# An antibody Fv on the acidic face of a SAM domain

The surface covered by this binder consisted of two helical stretches and a short loop, where aspartates and glutamates lay among glutamines, a proline, a leucine and a histidine. It belonged to a SAM domain-containing protein from Protacanthopterygii, and the binder was an antibody Fv.

Target sequence: MHKCYGDNPRGYSLNNISTMSHPKRVSLWTMGDVVDWVKEQYPDQKNALQQAIIKHDISGRALLRMCEKKLERMGVEGENLQDILLDILHLSIQEELENLTDIFSECFSS

Starting design: VH: EVQLVESGGGLVQPGGSLRLSCAASEFMIGLRTMSWVRQAPGKGLEWVSVIYRDGSTEYADSVKGRFTISRDSSKNTLYLQMNSLRAEDTAVYYCARVKSITGFLYWGQGTLVTVSS VL: DIQMTQPPSPLFASVGDRVTITCRASQSISDYLAWYQQKPGKAPKLLIYKANNLLSGVPSRFSGSGSETEFTLTISSLQPDDFATYYCQQYKSLPFTFGQGTKVEIK

Folding the sequences together gives this model.
């Protein structure tokens, strides 16, 4: 039985299904996931940002609400400030598209 | 996680044209500085072209007038249109994300362009 | 154009050695110098930016120093994974230019 949007196809290759990783929605990111994302995206950013994320337990939901002043207080420097704001905007758009997709899937596919 | 994947390389005759693509994942290439860098077989690295946040472009003298850097934000893809190709353009072509503080932060794995009769 | 000059390749070294690679700019680049590592068949990887800043995730045995026209990459205790070609690069002004590379090979 297939669920709505978000189900993985079964049976194409059983070995590949068990080893596949799936993108986690940003709203479900833990503080640890946020730290990992920052390390990958901004390896030139100093540890102060990572420490602030840990100290304040910044989840994916909290990340999506970040503003310029909060990021500056958390130690974001130079052109990384603009890059992080743009990346957060991109993540927010993706999250809203996923929300709309969930609504449509419940209305039209279930 | 961050990946840049080049494609479109191949064998082409002198005077020919080729368009390289670079697909970005995990970040948007619009409003970001991106560059192409090439490496001839067994040789060092040579900067080719850059496109800045504001869309302005610059080229190495060796390719100016023949190559055009561009991007399509809707496809999250960087392009290099290469015209009037010469034997000396034979190289692996890398796309890279550039930052003013770091230089060339992320690199793709490259795509080989061979210009030969 | 700003020319970047590195010592001739190869540089022979043994595991555990302290390895020093120099880079000279033909004119001042302040501290806008990066160091890259490249292994055969792979893309370059950024190690150090702004002359002496280690990128997150790069082993601490790598360090950079210098300013203006004279720069140094140091590997404090060479490891087997460090046999590669190292490029310096200035990004102060266009055209961005690289050194010719210094290949570190096993002695």
């Amino acid at each position: 039985m297939h669920k709505c949007y978000g189900d993985n196809p079964r049976g194409y290759s059983l070995n590949n299904i068990s080893t596949m990783s799936h993108p986690k929605r940003v709203s479900l990111w833990t503080m640890g996931d946020v730290v990992d994302w920052v390390k990958e995206q901004y390896p030139d950013q100093k540890n102060a940002l990572q420490q602030a994320i840990i100290k304040h337990d910044i989840s994916g939901r909290a990340l999506l609400r970040m503003c310029e002043k909060k990021l500056e207080r958390m130690g974001v420097e130079g052109e990384n400030l603009q890059d992080i704001l743009l990346d957060i905007l991109h993540l927010s758009i993706q999250e809203e598209l996923e929300n709309l997709t969930d609504i449509f899937s419940e209305c039209f596919s279930s | 996680e961050v990946q840049l994947v080049e494609s479109g390389g191949g064998l082409v005759q002198p005077g020919g044209s080729l368009r390289l693509s670079c697909a970005a994942s995990e970040f948007m290439i619009g409003l970001r500085t991106m560059s192409w860098v090439r490496q001839a077989p067994g040789k060092g690295l040579e900067w080719v072209s850059v496109i800045y946040r504001d869309g302005s472009t610059e080229y190495a003298d060796s390719v100016k007038g023949r190559f055009t850097i561009s991007r399509d934000s809707s496809k999250n893809t960087l392009y290099l249109q290469m015209n009037s190709l010469r034997a000396e353009d034979t190289a692996v072509y890398y796309c890279a994300r550039v930052k003013s503080i770091t230089g060339f932060l992320y690199w793709g794995q490259g795509t080989l362009v061979t210009v030969s009769s | 154009d700003i020319q970047m000059t590195q010592p001739p390749s190869p540089l022979f070294a043994s595991v555990g050695d302290r390895v020093t690679i120099t880079c000279r700019a033909s004119q001042s680049i302040s501290d806008y110098l990066a160091w890259y590592q490249q292994k055969p068949g792979k893309a370059p990887k950024l190690l150090i930016y702004k002359a002496n800043n280690l990128l997150s995730g790069v082993p601490s045995r790598f360090s950079g120093s210098g300013s203006e026209t004279e720069f140094t990459l140091t590997i404090s205790s060479l490891q087997p994974d460090d046999f590669a070609t190292y490029y310096c690069q200035q990004y102060k002004s266009l055209p961005f230019t690289f050194g010719q590379g210094t290949k570190v090979e096993i002695k």

All structures and effects of substitutions were inferred from computational predictions, not measured. Numbering runs sequentially along each chain, without an antibody scheme. Binder residues are labelled heavy-chain or light-chain, and unlabelled residues belong to the target. Each candidate was compared with the current lead, initially the starting design.

## The helix from E79 to H90

The first candidate carried heavy-chain R32->E. The original CDR-H1 arginine formed salt bridges with D83 and D87, lay against D83 and hydrogen-bonded to its backbone. Engineered into the current lead, the substitution loosened predicted binding. The variant could not be placed reliably, probably because glutamate removed those bridges and set a negative charge beside the aspartates.

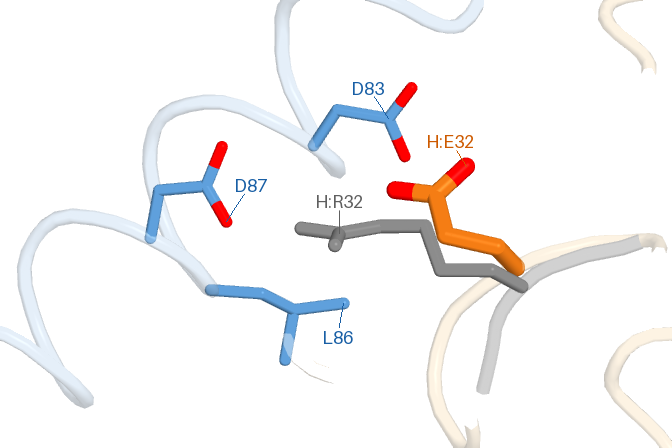
Heavy-chain R32->E near D83, L86 and D87, with the old side chain gray, the new one orange and target residues blue. Only one of the repeated predictions is pictured each time, with dashes for its possible hydrogen bonds; a bond that most other predictions lack is treated as absent in the text.

Next came heavy-chain M28->F/R53->Q/I101->T. The methionine had rested on H90, the arginine had bridged to E79 and D83, and the isoleucine had grazed D44 and E79. With these substitutions, the modelled complex stayed about as strong as before, and the lead was retained. Phenylalanine still met H90, threonine kept the glancing contacts, and glutamine only brushed E79. The arginine's salt bridges therefore seemed dispensable, at least in this combination.

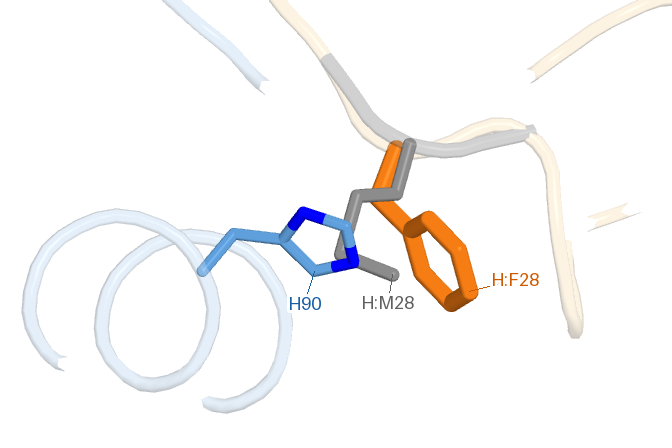
Heavy-chain M28->F beside target H90.

## The loop at P43 and D44

Heavy-chain Y106->D was combined with light-chain Y49->L/L55->D. The heavy-chain tyrosine had contacted P43 and hydrogen-bonded to the backbone of E40 and Q41. The light-chain tyrosine had held D44 through packing and a bond to its backbone, while the leucine covered P43 and D44. Under these substitutions, predicted affinity moved downward, and no dependable arrangement emerged. Lost packing and added acid near D44 were both plausible causes.

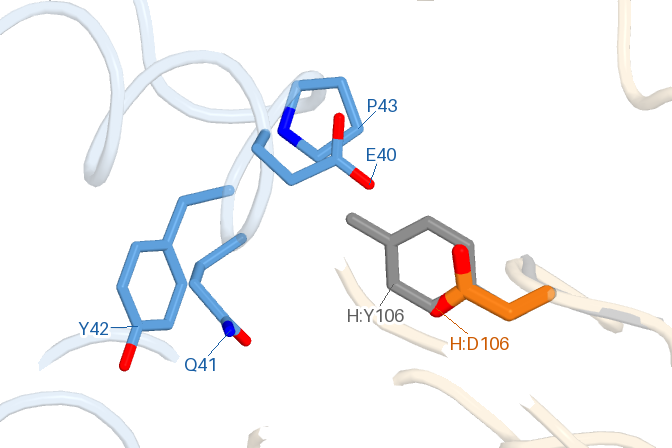
Heavy-chain Y106->D with target E40, Q41, Y42 and P43.

Light-chain L55->F changed only the CDR-L2 leucine lying against P43 and D44. The sequence containing it was predicted to bind more loosely. Its position on the target was uncertain, but since phenylalanine is also hydrophobic, the likely difficulty was fitting a larger, rigid ring against the loop.

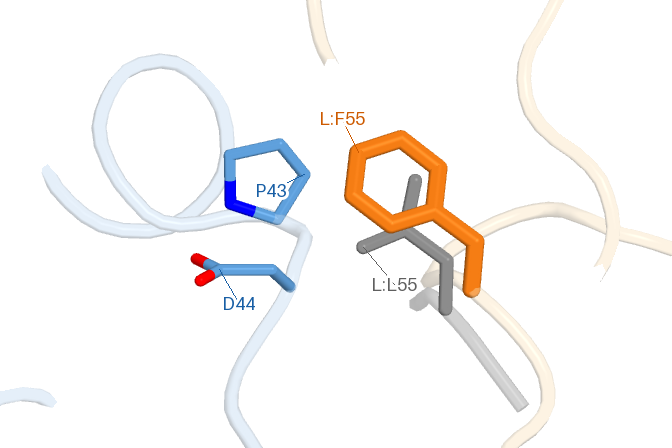
Light-chain L55->F next to target P43 and D44.

## The central acids and the light-chain edge

Heavy-chain R53->E/I101->E replaced the CDR-H2 arginine paired with E79 and D83 and the CDR-H3 isoleucine that skimmed D44 and E79. With this pair introduced, the computed verdict was impaired binding, without a trustworthy placement. Glutamine had been tolerated in place of this arginine, so repulsion looked a better explanation than lost salt bridges alone, although neither glutamate was tested separately.

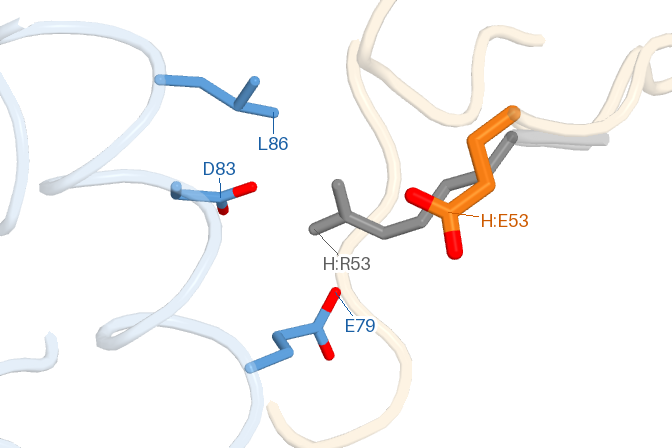
Heavy-chain R53->E with target E79, D83 and L86.

Heavy-chain R53->K/K99->T altered the same arginine along with a CDR-H3 lysine, which formed a salt bridge with D44, leaned on E79 and hydrogen-bonded to N80. Built into the current lead, the pair loosened predicted binding and left the docking unresolved. The first substitution preserved positive charge, so suspicion fell, without proof, on the short, neutral threonine.

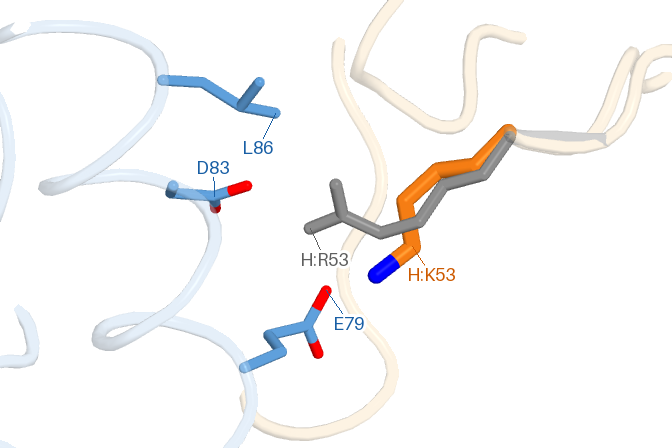
Heavy-chain R53->K with target E79, D83 and L86.

Another candidate joined heavy-chain R32->Y to light-chain Y49->D/S56->L. The arginine had engaged D83 and D87, the tyrosine had held D44, and the serine had touched P43 and shared a backbone hydrogen bond with it. Owing to these substitutions, the modelled complex weakened and had no well-defined geometry. Removing a positive charge while adding a negative one probably suited this acidic surface poorly.

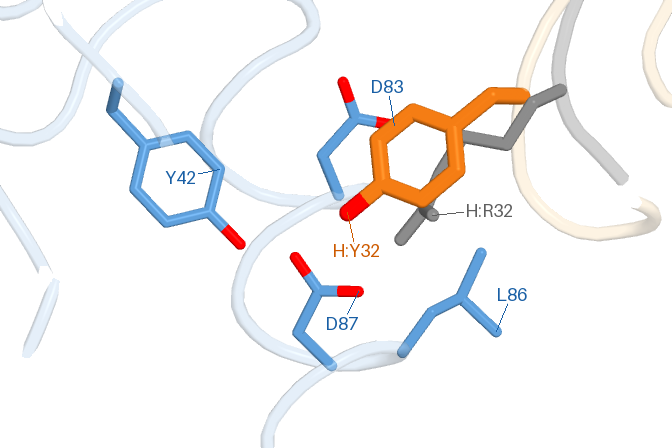
Heavy-chain R32->Y among target Y42, D83, L86 and D87.

Light-chain L55->W returned to the leucine covering P43 and D44. Under this substitution, expected affinity fell, so the starting design remained the lead. No reliable contacts could be read, but the agreement with phenylalanine suggested that this site preferred a compact aliphatic side chain to an aromatic one.

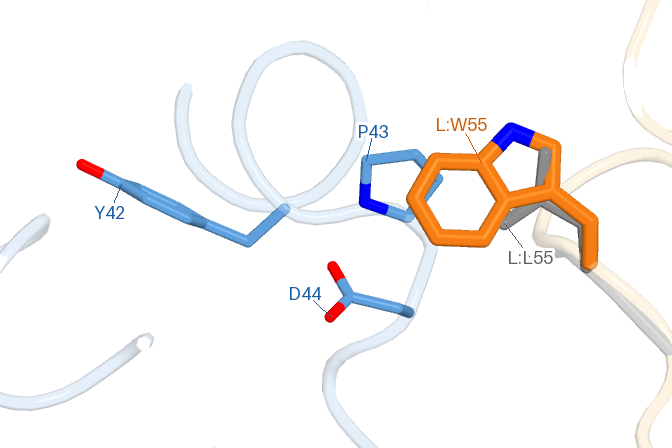
Light-chain L55->W beside target Y42, P43 and D44.

## The rim at E40 and Q41

Heavy-chain E26->R reversed the charge of a CDR-H1 residue whose contact was a backbone hydrogen bond to Q41. The resulting sequence was predicted to bind more tightly and became the current lead. Arginine kept that bond and added a salt bridge with E40. A backbone contact can leave the side chain free to vary, and here that apparently let attraction replace an unhelpful like charge.

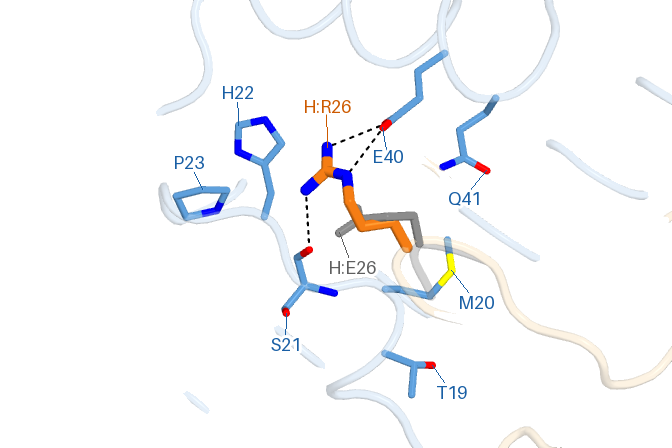
Heavy-chain E26->R with target E40, Q41 and the stretch from T19 to P23.

On that background, heavy-chain G30->L/L105->W changed a glycine at the fringe of L86 and a CDR-H3 leucine resting on P43. The computed verdict was improved binding, and both substitutions were carried forward. The new leucine still hardly reached L86, whereas tryptophan spread across Q41 and P43. Heavy-chain R97 exchanged its salt bridge with D83 for a hydrogen bond to Q41, and heavy-chain Y106 lost its bond to the E40 backbone. The broad indole ring offered a plausible explanation, though its contribution was not isolated.

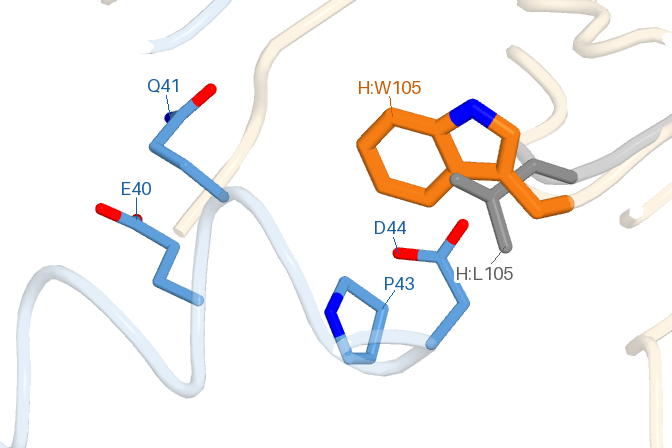
Heavy-chain L105->W with target E40, Q41, P43 and D44.

Heavy-chain R26->E/W105->L came with light-chain F96->W. In the lead, the arginine lay against E40 and bonded to Q41, the tryptophan covered Q41 and P43, and the phenylalanine had no consistent target contact. Engineered together, the substitutions greatly loosened predicted binding. Glutamate kept only the backbone bond, leucine scarcely met P43, and heavy-chain R97 let go of Q41. New contacts from heavy-chain V2, R32 and R53 evidently did not compensate. This supported the value of the rim contacts, although the light-chain change could also have mattered.

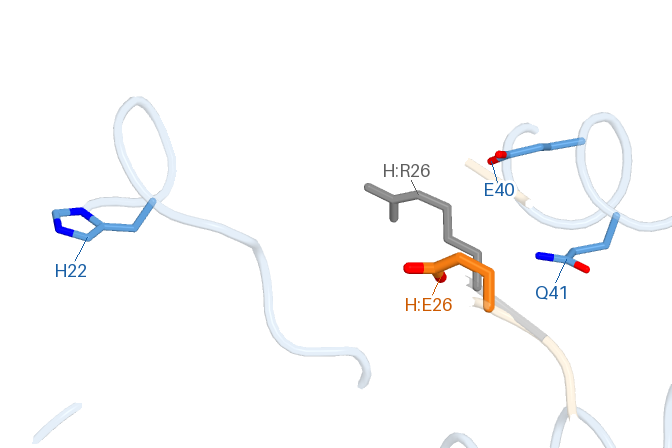
Heavy-chain R26->E near target H22, E40 and Q41.

## From D44 across to H90

Heavy-chain I101->Y/T102->R was paired with light-chain Y49->R. The isoleucine had brushed E79, while the threonine and tyrosine both pressed against D44 and hydrogen-bonded to it. Owing to this combination, the predicted complex weakened sharply, with no credible placement. Positive charge near an acid was evidently not enough: the long arginines may have crowded a site that depended on closely fitted hydrogen bonds.

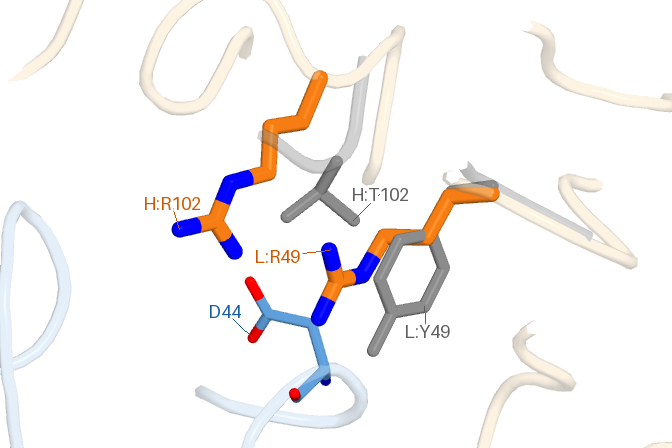
Light-chain Y49->R and heavy-chain T102->R around target D44.

Heavy-chain L31->M and light-chain L55->F replaced leucines that contacted L86 and the P43–D44 loop, respectively. Under these substitutions, modelled affinity declined. Methionine still met L86, but phenylalanine retained only P43. Light-chain Y49 lost its hold on D44 and heavy-chain W105 came off Q41, although heavy-chain K99 gained a salt bridge with D83. Given its earlier result alone, the phenylalanine probably disturbed the fit around the loop.

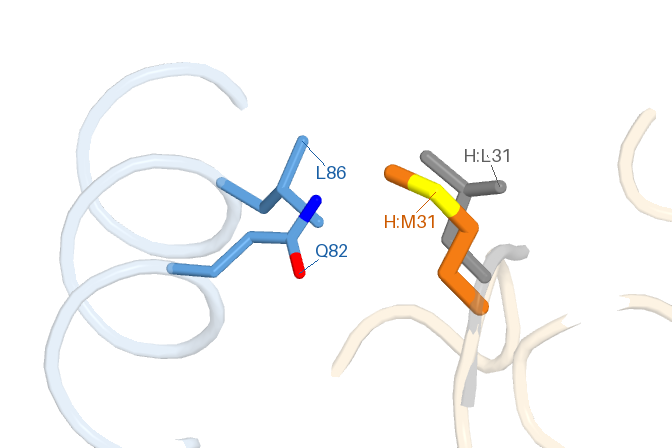
Heavy-chain L31->M beside target Q82 and L86.

Heavy-chain M28->K exchanged the CDR-H1 methionine that rested on H90. This sequence was predicted to bind far more loosely, and the lead stood. No dependable complex was obtained, so there were no contacts to explain the size of the loss.

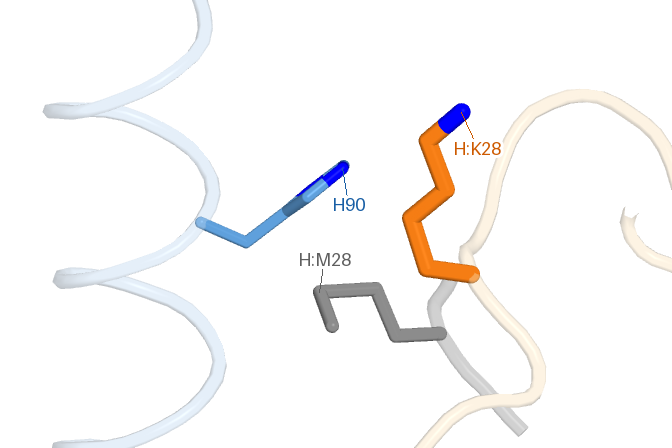
Heavy-chain M28->K next to target H90.

Heavy-chain M28->K/T33->Y/I101->E changed that same methionine, a threonine with no stable target contact, and the isoleucine grazing E79. With all three introduced, the computed verdict was improved binding, and this candidate became the lead. Lysine lay against H90, tyrosine just reached E79, and glutamate made a backbone hydrogen bond to E79. The lysine had fared badly alone, so one or both companions apparently changed its effect, though these modest contacts did not explain how.

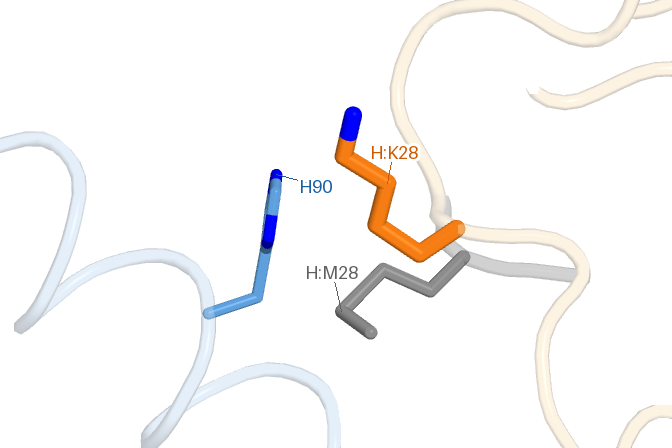
Heavy-chain M28->K, from the triple substitution, with target H90.

## The interface as a whole

That candidate was the best overall, carrying heavy-chain E26->R/M28->K/G30->L/T33->Y/I101->E/L105->W and an unchanged light chain. Its predicted binding was far better than that of the starting design, with moderate confidence in the modelled interface.

Final design: VH: EVQLVESGGGLVQPGGSLRLSCAASRFKILLRYMSWVRQAPGKGLEWVSVIYRDGSTEYADSVKGRFTISRDSSKNTLYLQMNSLRAEDTAVYYCARVKSETGFWYWGQGTLVTVSS VL: DIQMTQPPSPLFASVGDRVTITCRASQSISDYLAWYQQKPGKAPKLLIYKANNLLSGVPSRFSGSGSETEFTLTISSLQPDDFATYYCQQYKSLPFTFGQGTKVEIK

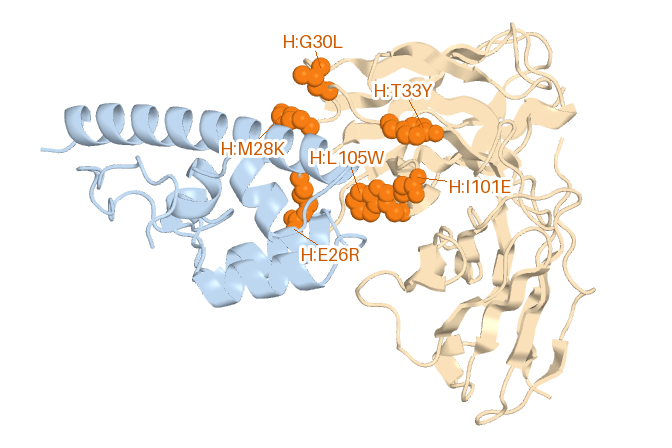
The final complex, with the target pale blue, the binder pale orange and side chains that differ from the start as orange spheres.

The predictions favored positive side chains at particular places: heavy-chain R32 against D83 and D87, heavy-chain R26 beside E40 and, less directly tested, heavy-chain K99 at D44. Heavy-chain R53 paired with E79 and D83, although glutamine was tolerated there in one combination. Near H90, heavy-chain position 28 accepted methionine or phenylalanine, while lysine was favored only alongside heavy-chain Y33 and E101.

Around the loop, the predictions favored close fit: a broad aromatic at heavy-chain W105 over Q41 and P43, a compact leucine at light-chain L55, and neutral hydrogen-bonding partners for D44 at heavy-chain T102 and light-chain Y49. They disfavored aromatic rings at light-chain position 55, acid at heavy-chain position 32, and combinations that put acid at heavy-chain position 53 or replaced the neutral residues lining the loop with charges of either sign.